# An antibody Fv against an LXG domain-containing protein

The target is an LXG domain-containing protein from Secundilactobacillus.

Target sequence: MKPNNMASYLPVLTQIIENTDKTGGEMNADFEQLRQAIDQDQVAGLGTETLTTIKATFQKGTDTYTQNLNQLQQASVPVRILGKHKQLVSAYRNYAEACQAMVNAIDPEQQTVDVEAFDTSEHEQENMMEKVTNAAQRIMATVM

Starting Fv, with each chain numbered sequentially: VH: EVKLLESGPGLVQPSQTLSLTCTVSGFKLSRYGMSWVRQPPGKGLEWIAAIDDDGDTYYNSALKSRLSINRDTSKSQVFLKMNSLQTEDTAIYFCTRSVLFLPFLYWGPGTMVTVSS VL: DIQMTQSPPSLSASLGDKVTITCQASQDISIFLAWYQQKPGKAPRQLIRYTNQLVLGTPSRFSGSGSGRDFSFSISNVASEDIASYYCLQYRSLNTFGAGTKLEIK

Structure prediction before any mutation:
């Protein structure tokens, strides 16, 4: 009897989904603070210490997403979902890269944000999270 | 921080329509599935309705003819309507959030609904 | 719809006992079964998903087993904080709770 690869795969998928949700929630307050400052053209008013803290929060979240990507890449994948898993990995990689681009847009030393890069990153995060969600749903539709 | 809070009429009469609201914060409602689960006093849990992140609706088949679930994502609110109330509909009503196919991970404190003459 | 038959409806245990609760599905639900704990006046808390996967923070004295249609939940070394009602949930197709099991301490 072949081992139940689905039983070993589903905990990995679940951990990624739960951890992504939790990590996004932990960053939400800092994101809203920075978004409001950007929209009001008051980024410098936040100050270097606040911007450094927000950047560190986003970097911690991005590092978590990179760890999740590594776990997805190392997962033992049942053959019948291999194509769908590759789609999930690709979307998750793009999501993590967009998150890193947002971190890189914040310059606490200059008290600035590259607003074009920040806005592009926000849009790309939204698009890629939709693709992550759709890929995960397609995997579950196959195995459930 | 994820928060869910149910509100409703408390006491209603038989044959009336129940309207419940779940007000949420700490997440974008358009990205998550939400459910209503009820519990009659001293009895077990019963899932009754869900709305997924795409806005598709699902109902417990025994109650489906009397139920409607909706949401207003701009107000961060989920609604449950149940018509033709009976005394057997007396229960605590919980709203709860899923993450995709992961069932019922966050719960509100519930709101008591009593159906009595 | 999928029906879930949970037994027993109530259990009396002494501290340190092992107790077991069962759920039977009316059709094959594979591994898509969760277990919830509910203390009086509180919302339910998920303890186990995918039949036997402990949710983070669930004490290791809780366990689950089974597949297909027949599932078990066990508590080893029952403690006073385990006084609660316990529910299985199938989530293969829509959602169905078992009727619940009330655990009491003698």
């Amino acid at each position: 009897m072949k081992p139940n690869n689905m039983a070993s795969y589903l905990p990995v998928l679940t951990q990624i989904i739960e951890n992504t949700d939790k990590t996004g929630g932990e960053m939400n307050a800092d994101f809203e603070q920075l978004r409001q400052a950007i929209d009001q053209d008051q980024v410098a008013g936040l100050g270097t210490e606040t911007l450094t803290t927000i950047k560190a929060t986003f970097q911690k979240g991005t590092d978590t997403y990179t760890q999740n990507l590594n776990q997805l890449q190392q997962a033992s994948v049942p053959v019948r979902i291999l194509g769908k898993h590759k789609q999930l990995v690709s979307a998750y990689r793009n999501y993590a890269e967009a998150c890193q681009a947002m971190v890189n847009a914040i310059d606490p030393e200059q008290q600035t944000v590259d607003v074009e890069a920040f806005d592009t990153s926000e849009h790309e995060q939204e698009n890629m999270m939709e693709k992550v969600t759709n890929a995960a749903q397609r995997i579950m539709a196959t195995v459930m | 921080e994820v928060k869910l809070l149910e509100s409703g009429p408390g006491l209603v009469q038989p044959s009336q329509t129940l309207s419940l609201t779940c007000t949420v914060s700490g997440f974008k409602l358009s990205r998550y599935g939400m459910s209503w689960v009820r519990q009659p006093p001293g009895k077990g849990l019963e899932w009754i309705a869900a709305i997924d992140d795409d806005g598709d609706t699902y109902y417990n088949s025994a109650l489906k003819s009397r139920l409607s679930i909706n949401r207003d994502t701009s107000k961060s609110q989920v609604f449950l309507k149940m018509n033709s109330l009976q005394t057997e509909d007396t229960a605590i009503y919980f709203c709860t959030r899923s993450v995709l196919f992961l069932p019922f991970l966050y719960w509100g404190p519930g709101t008591m609904v009593t159906v009595s003459s | 719809d999928i029906q879930m038959t949970q037994s027993p409806p109530s259990l009396s245990a002494s501290l340190g006992d092992k107790v077991t609760i069962t759920c039977q599905a009316s059709q094959d639900i594979s591994i898509f079964l969760a277990w919830y704990q509910q203390k009086p006046g509180k919302a339910p808390r998920q303890l186990i998903r995918y039949t036997n996967q402990l949710v983070l923070g669930t004490p290791s004295r809780f366990s689950g087993s089974g597949s297909g249609r027949d599932f078990s939940f066990s508590i080893s070394n029952v403690a006073s904080e385990d006084i609660a009602s316990y529910y299985c949930l199938q989530y293969r197709s829509l959602n169905t709770f078992g009727a619940g099991t009330k655990l009491e301490i003698k």

The site is almost entirely helical. Target Leu10, Leu13, Ile17, Met140 and Met144 offer a nonpolar surface, met chiefly by heavy-chain CDR-H3 and light-chain aromatic rings. Target Glu18, Asp21 and Glu126 form salt bridges with light-chain Arg49, heavy-chain Arg97 and heavy-chain Lys28, respectively. All structures here are computed, so every effect on binding is a prediction rather than a measurement.

## Candidate 1

Isoleucine in place of heavy-chain Leu102, with asparagine in place of light-chain Tyr50, likely disfavors complex formation strongly. Both original residues rest against target Thr14, and the tyrosine also hydrogen-bonds to it and covers target Leu10. The variant has no reliable pose. Asparagine may be too small and polar to substitute for the ring, although this pair cannot separate the replacements.

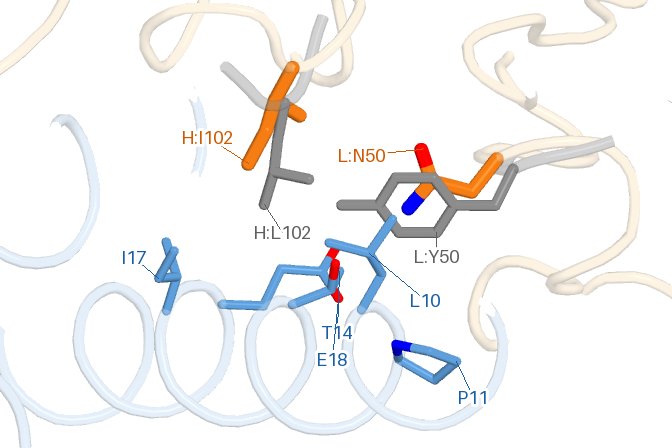
Heavy-chain Ile102 and light-chain Asn50 are overlaid on the earlier pose near target Leu10 and Thr14, with old side chains gray, new ones orange and target residues blue. The close-ups each come from a single predicted structure, whose polar contacts are dashed; the text counts only contacts that most of the models share.

## Candidate 2

The variant with asparagine in place of heavy-chain Leu100 and methionine in place of heavy-chain Phe101 is predicted to bind far less tightly than the current lead. The leucine contacts target Ile17, Thr133 and Gln137, and the phenylalanine meets target Leu13 and Met140. No convincing arrangement emerges, plausibly because an amide and a flexible chain fit this largely nonpolar patch poorly.

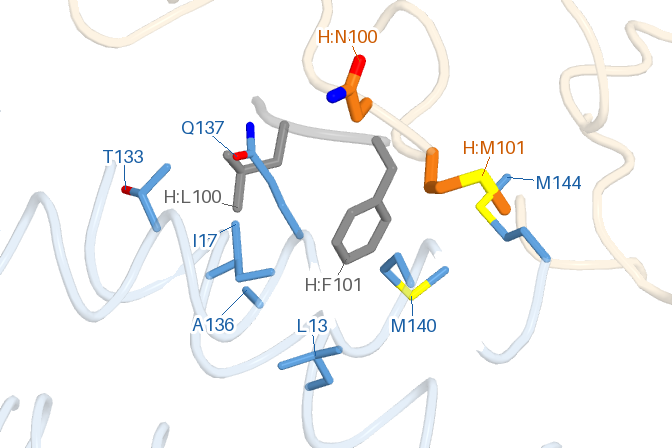
Heavy-chain Asn100 and Met101 are overlaid on the earlier pose near target Leu13, Ile17 and Met140.

## Candidate 3

Modeling proline in place of heavy-chain Leu100 and tyrosine in place of light-chain Phe32 suggests much poorer binding. The original ring lies against target Leu10 and Met144. Proline could distort CDR-H3, or the added hydroxyl could be costly to bury, but without a dependable pose neither explanation is established.

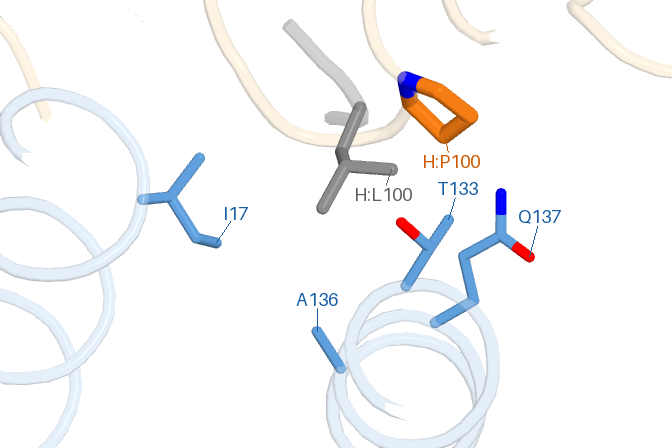
Heavy-chain Pro100 is overlaid on the earlier pose near target Ile17, Thr133 and Gln137.

## Candidate 4

Carrying isoleucine in place of heavy-chain Phe101 and arginine in place of heavy-chain Tyr106, the binder is expected to fall far short of the current lead. The tyrosine only grazes target Asp21, whereas the phenylalanine occupies the nonpolar patch. The variant cannot be placed confidently, and either lost ring may contribute.

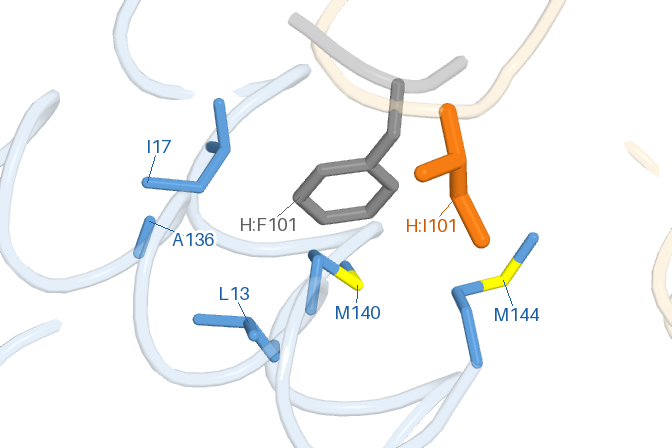
Heavy-chain Ile101 appears with target Leu13, Ile17 and Met140.

## Candidate 5

With glutamate in place of heavy-chain Asp53 and methionine in place of light-chain Gln53, predicted affinity falls sharply. The aspartate hydrogen-bonds to target Gln137, and the glutamine leans on target Pro11. A longer acid or a missing amide might upset these contacts, but the new pose is too uncertain to tell.

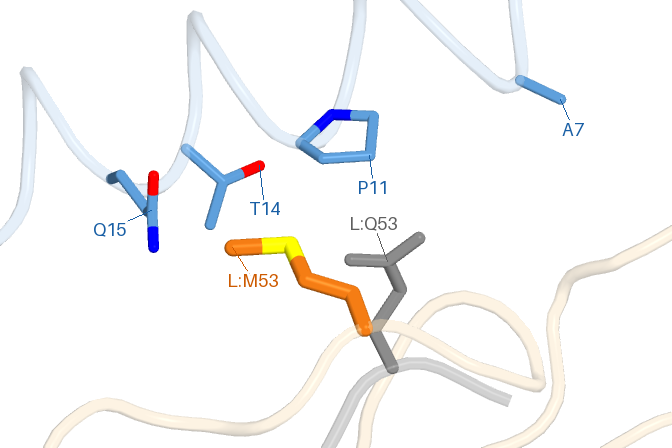
Light-chain Met53 appears with target Pro11, Thr14 and Gln15.

## Candidate 6

For isoleucine in place of heavy-chain Leu102 and asparagine in place of light-chain Ser30, the takeaway is that predicted binding improves. Heavy-chain residue 102 shifts its contact from target Thr14 to Ile17 and Glu18. The asparagine brushes target Val143, where serine made no lasting contact, and heavy-chain Phe101 gains target Ala136. The beta-branched isoleucine may seat the loop better, though neither replacement is isolated. Both enter the current lead, and their success points toward losing light-chain Tyr50 as the trouble in candidate 1.

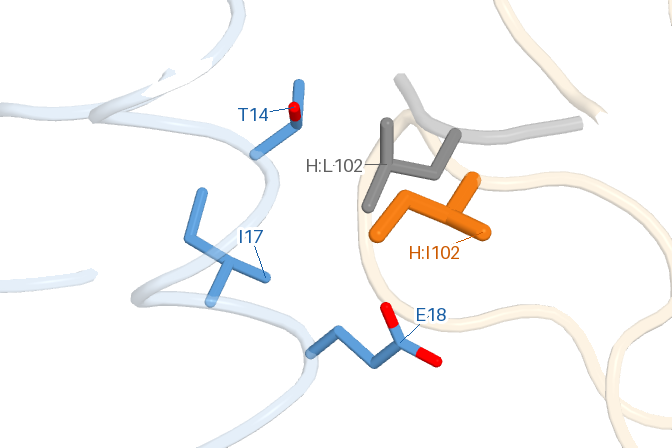
Heavy-chain Ile102 appears with target Thr14, Ile17 and Glu18.

## Candidate 7

Glutamine in place of heavy-chain Arg31, with tyrosine in place of heavy-chain Arg97, likely disfavors complex formation. Where Arg31 made only glancing contact, glutamine meets target Thr133 and hydrogen-bonds to target Asn134 and Gln137. However, the salt bridges from heavy-chain Arg97 to target Asp21 and from heavy-chain Lys28 to target Glu126 disappear. The new hydrogen bonds apparently cannot repay the lost charge pairs.

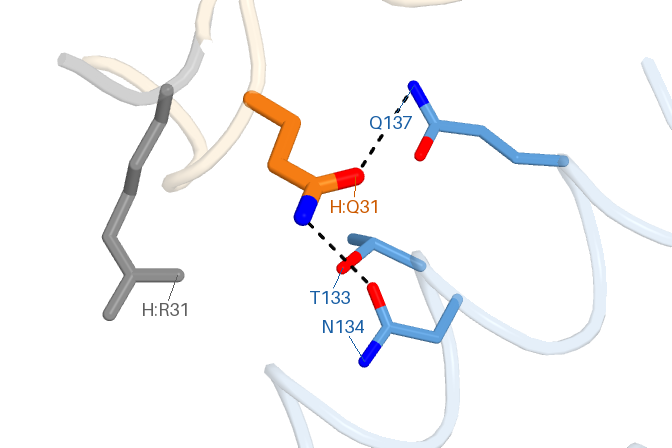
Heavy-chain Gln31 appears near target Thr133, Asn134 and Gln137, with the earlier binder overlaid on the new pose.

## Candidate 8

The complex with tyrosine in place of heavy-chain Phe101 and threonine in place of heavy-chain Ile102 is predicted to be far weaker than that of the current lead. Together, the original residues cover target Leu13, Thr14, Ile17, Glu18, Ala136 and Met140. No trustworthy pose results, perhaps because two hydroxyls enter a mostly hydrophobic contact.

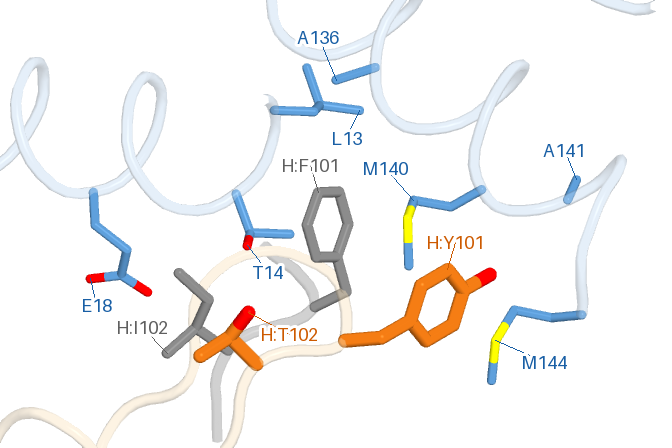
Heavy-chain Tyr101 and Thr102 appear with target Leu13, Glu18 and Met140.

## Candidate 9

Modeling serine back in place of light-chain Asn30, with isoleucine in place of light-chain Val55, suggests poorer binding. Their faint contacts with target Val143 and Glu18, respectively, vanish. Target Glu18 also loses packing from light-chain Arg49 and a hydrogen bond from the light-chain Leu56 backbone, so a looser hold on this acid may contribute.

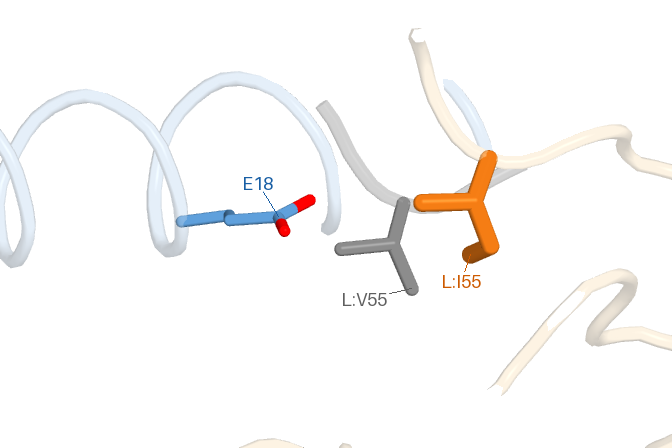
Light-chain Ile55 appears with target Glu18.

## Candidate 10

Carrying isoleucine in place of heavy-chain Val99 and valine in place of heavy-chain Phe101, the binder is expected to underperform the current lead. Heavy-chain residue 99 trades target Asp21 for Ile17. The new valine keeps target Leu13 and Met140 but loses Thr14 and Ala136, suggesting that it is too small to span the patch.

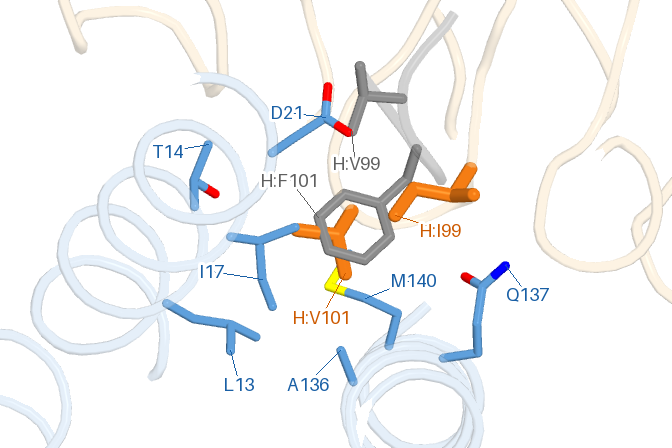
Heavy-chain Ile99 and Val101 appear with target Leu13, Ile17, Asp21 and Met140.

## Candidate 11

With proline in place of light-chain Val55, predicted affinity rises. Either residue only skims target Glu18, so direct contact does not explain the gain. Elsewhere, heavy-chain Ile102 reaches target Thr14 and heavy-chain Leu105 settles against target Glu18. Proline may stiffen CDR-L2 and help position neighboring CDR-H3. It joins the current lead.

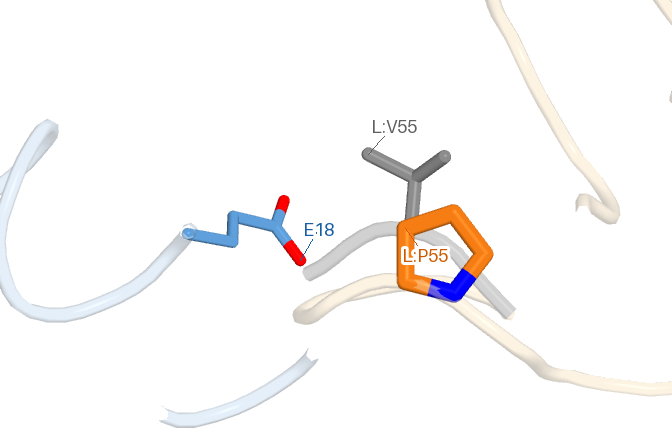
Light-chain Pro55 appears with target Glu18.

## Candidate 12

For tryptophan in place of heavy-chain Tyr32 and lysine in place of heavy-chain Asp53, the computed verdict is improved binding. Tryptophan gives up the tyrosine's hydrogen bond to target Asp21, while heavy-chain Tyr106 gains packing there. Neither the outgoing aspartate nor the lysine holds a steady contact. The contacts explain little, though added positive charge may suit the acidic target. Both replacements are kept.

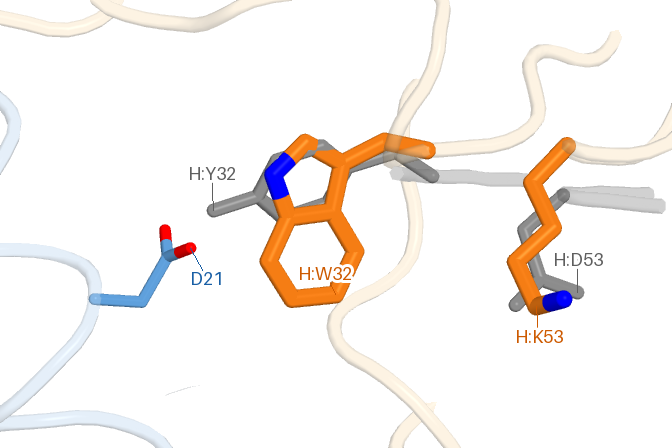
Heavy-chain Trp32 and Lys53 appear with target Asp21.

## Candidate 13

Isoleucine in place of heavy-chain Phe101, now alone, likely disfavors complex formation. It retains target Leu13, Thr14 and Met140 and adds Ile17, but loses Ala136 and Gln137. The broad ring seems better able to bridge the two helical segments.

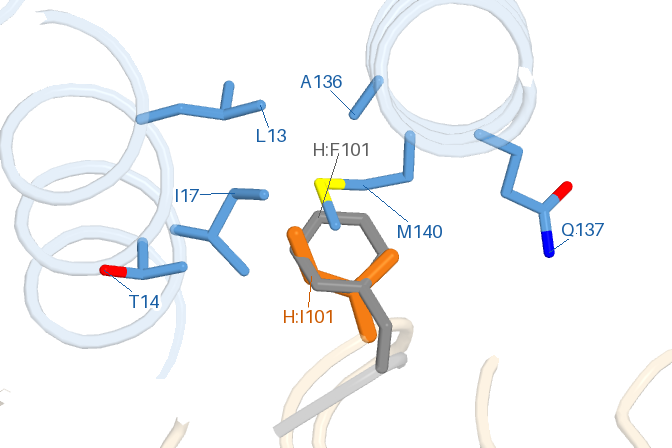
Heavy-chain Ile101 appears with target Leu13, Ala136, Gln137 and Met140.

## Candidate 14

The variant with methionine in place of heavy-chain Arg31 and tyrosine in place of heavy-chain Val99 is predicted to bind far less tightly than the current lead. Methionine rests on target Met129, which arginine only grazed. Tyrosine exchanges valine's contacts with target Ile17 and Asp21 for a hydrogen bond to the target Thr133 backbone. The pose shifts, possibly to accommodate the ring, and the salt bridge to target Glu126 breaks.

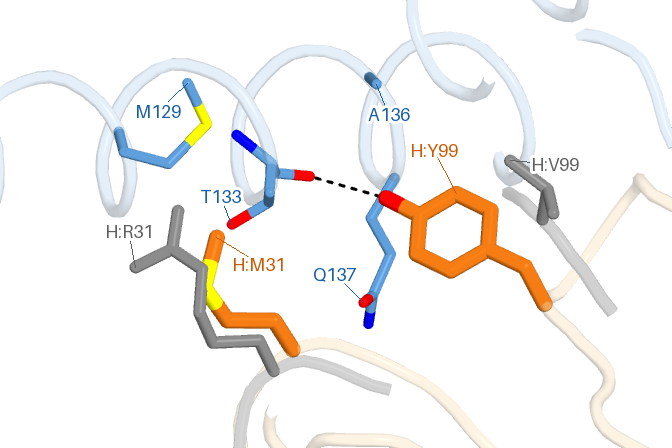
Heavy-chain Met31 and Tyr99 appear near target Met129 and Thr133, with the earlier binder overlaid on the new pose.

## What the target asks of a binder

Candidate 12 is the best overall, with predicted binding far better than the starting design. It carries heavy-chain Trp32, Lys53 and Ile102, and light-chain Asn30 and Pro55.

Final sequence: VH: EVKLLESGPGLVQPSQTLSLTCTVSGFKLSRWGMSWVRQPPGKGLEWIAAIDKDGDTYYNSALKSRLSINRDTSKSQVFLKMNSLQTEDTAIYFCTRSVLFIPFLYWGPGTMVTVSS VL: DIQMTQSPPSLSASLGDKVTITCQASQDINIFLAWYQQKPGKAPRQLIRYTNQLPLGTPSRFSGSGSGRDFSFSISNVASEDIASYYCLQYRSLNTFGAGTKLEIK

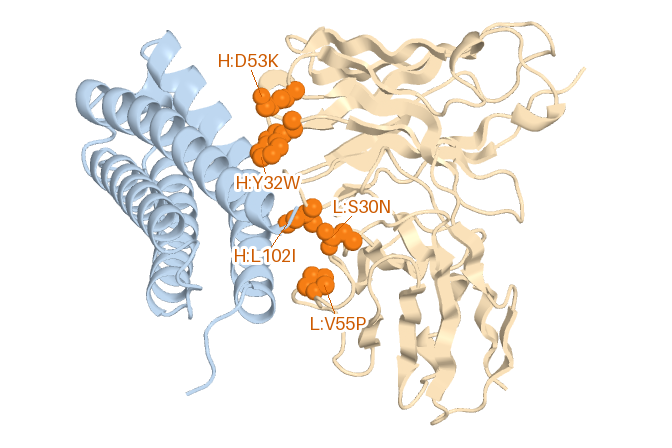
The final complex shows the target in pale blue, the binder in pale orange and the replaced side chains as orange spheres.

The predictions favor a hydrophobic heavy-chain CDR-H3 across target Leu13, Thr14, Ile17 and Met140: compact Val99, aliphatic Leu100 and Ile102, and aromatic Phe101. Around this core, they favor basic heavy-chain Lys28, heavy-chain Arg97 and light-chain Arg49 opposite the target's acids. On the light chain, they favor proline at 55 and retaining the rings of Phe32 and Tyr50.

They disfavor polar residues in the core, smaller side chains at heavy-chain 101, a bulky ring at heavy-chain 99, and trading salt bridges for neutral hydrogen bonds. Only the preferences for heavy-chain Phe101 and light-chain Pro55 rest on single replacements; the others are inferred from paired changes and modeled contacts.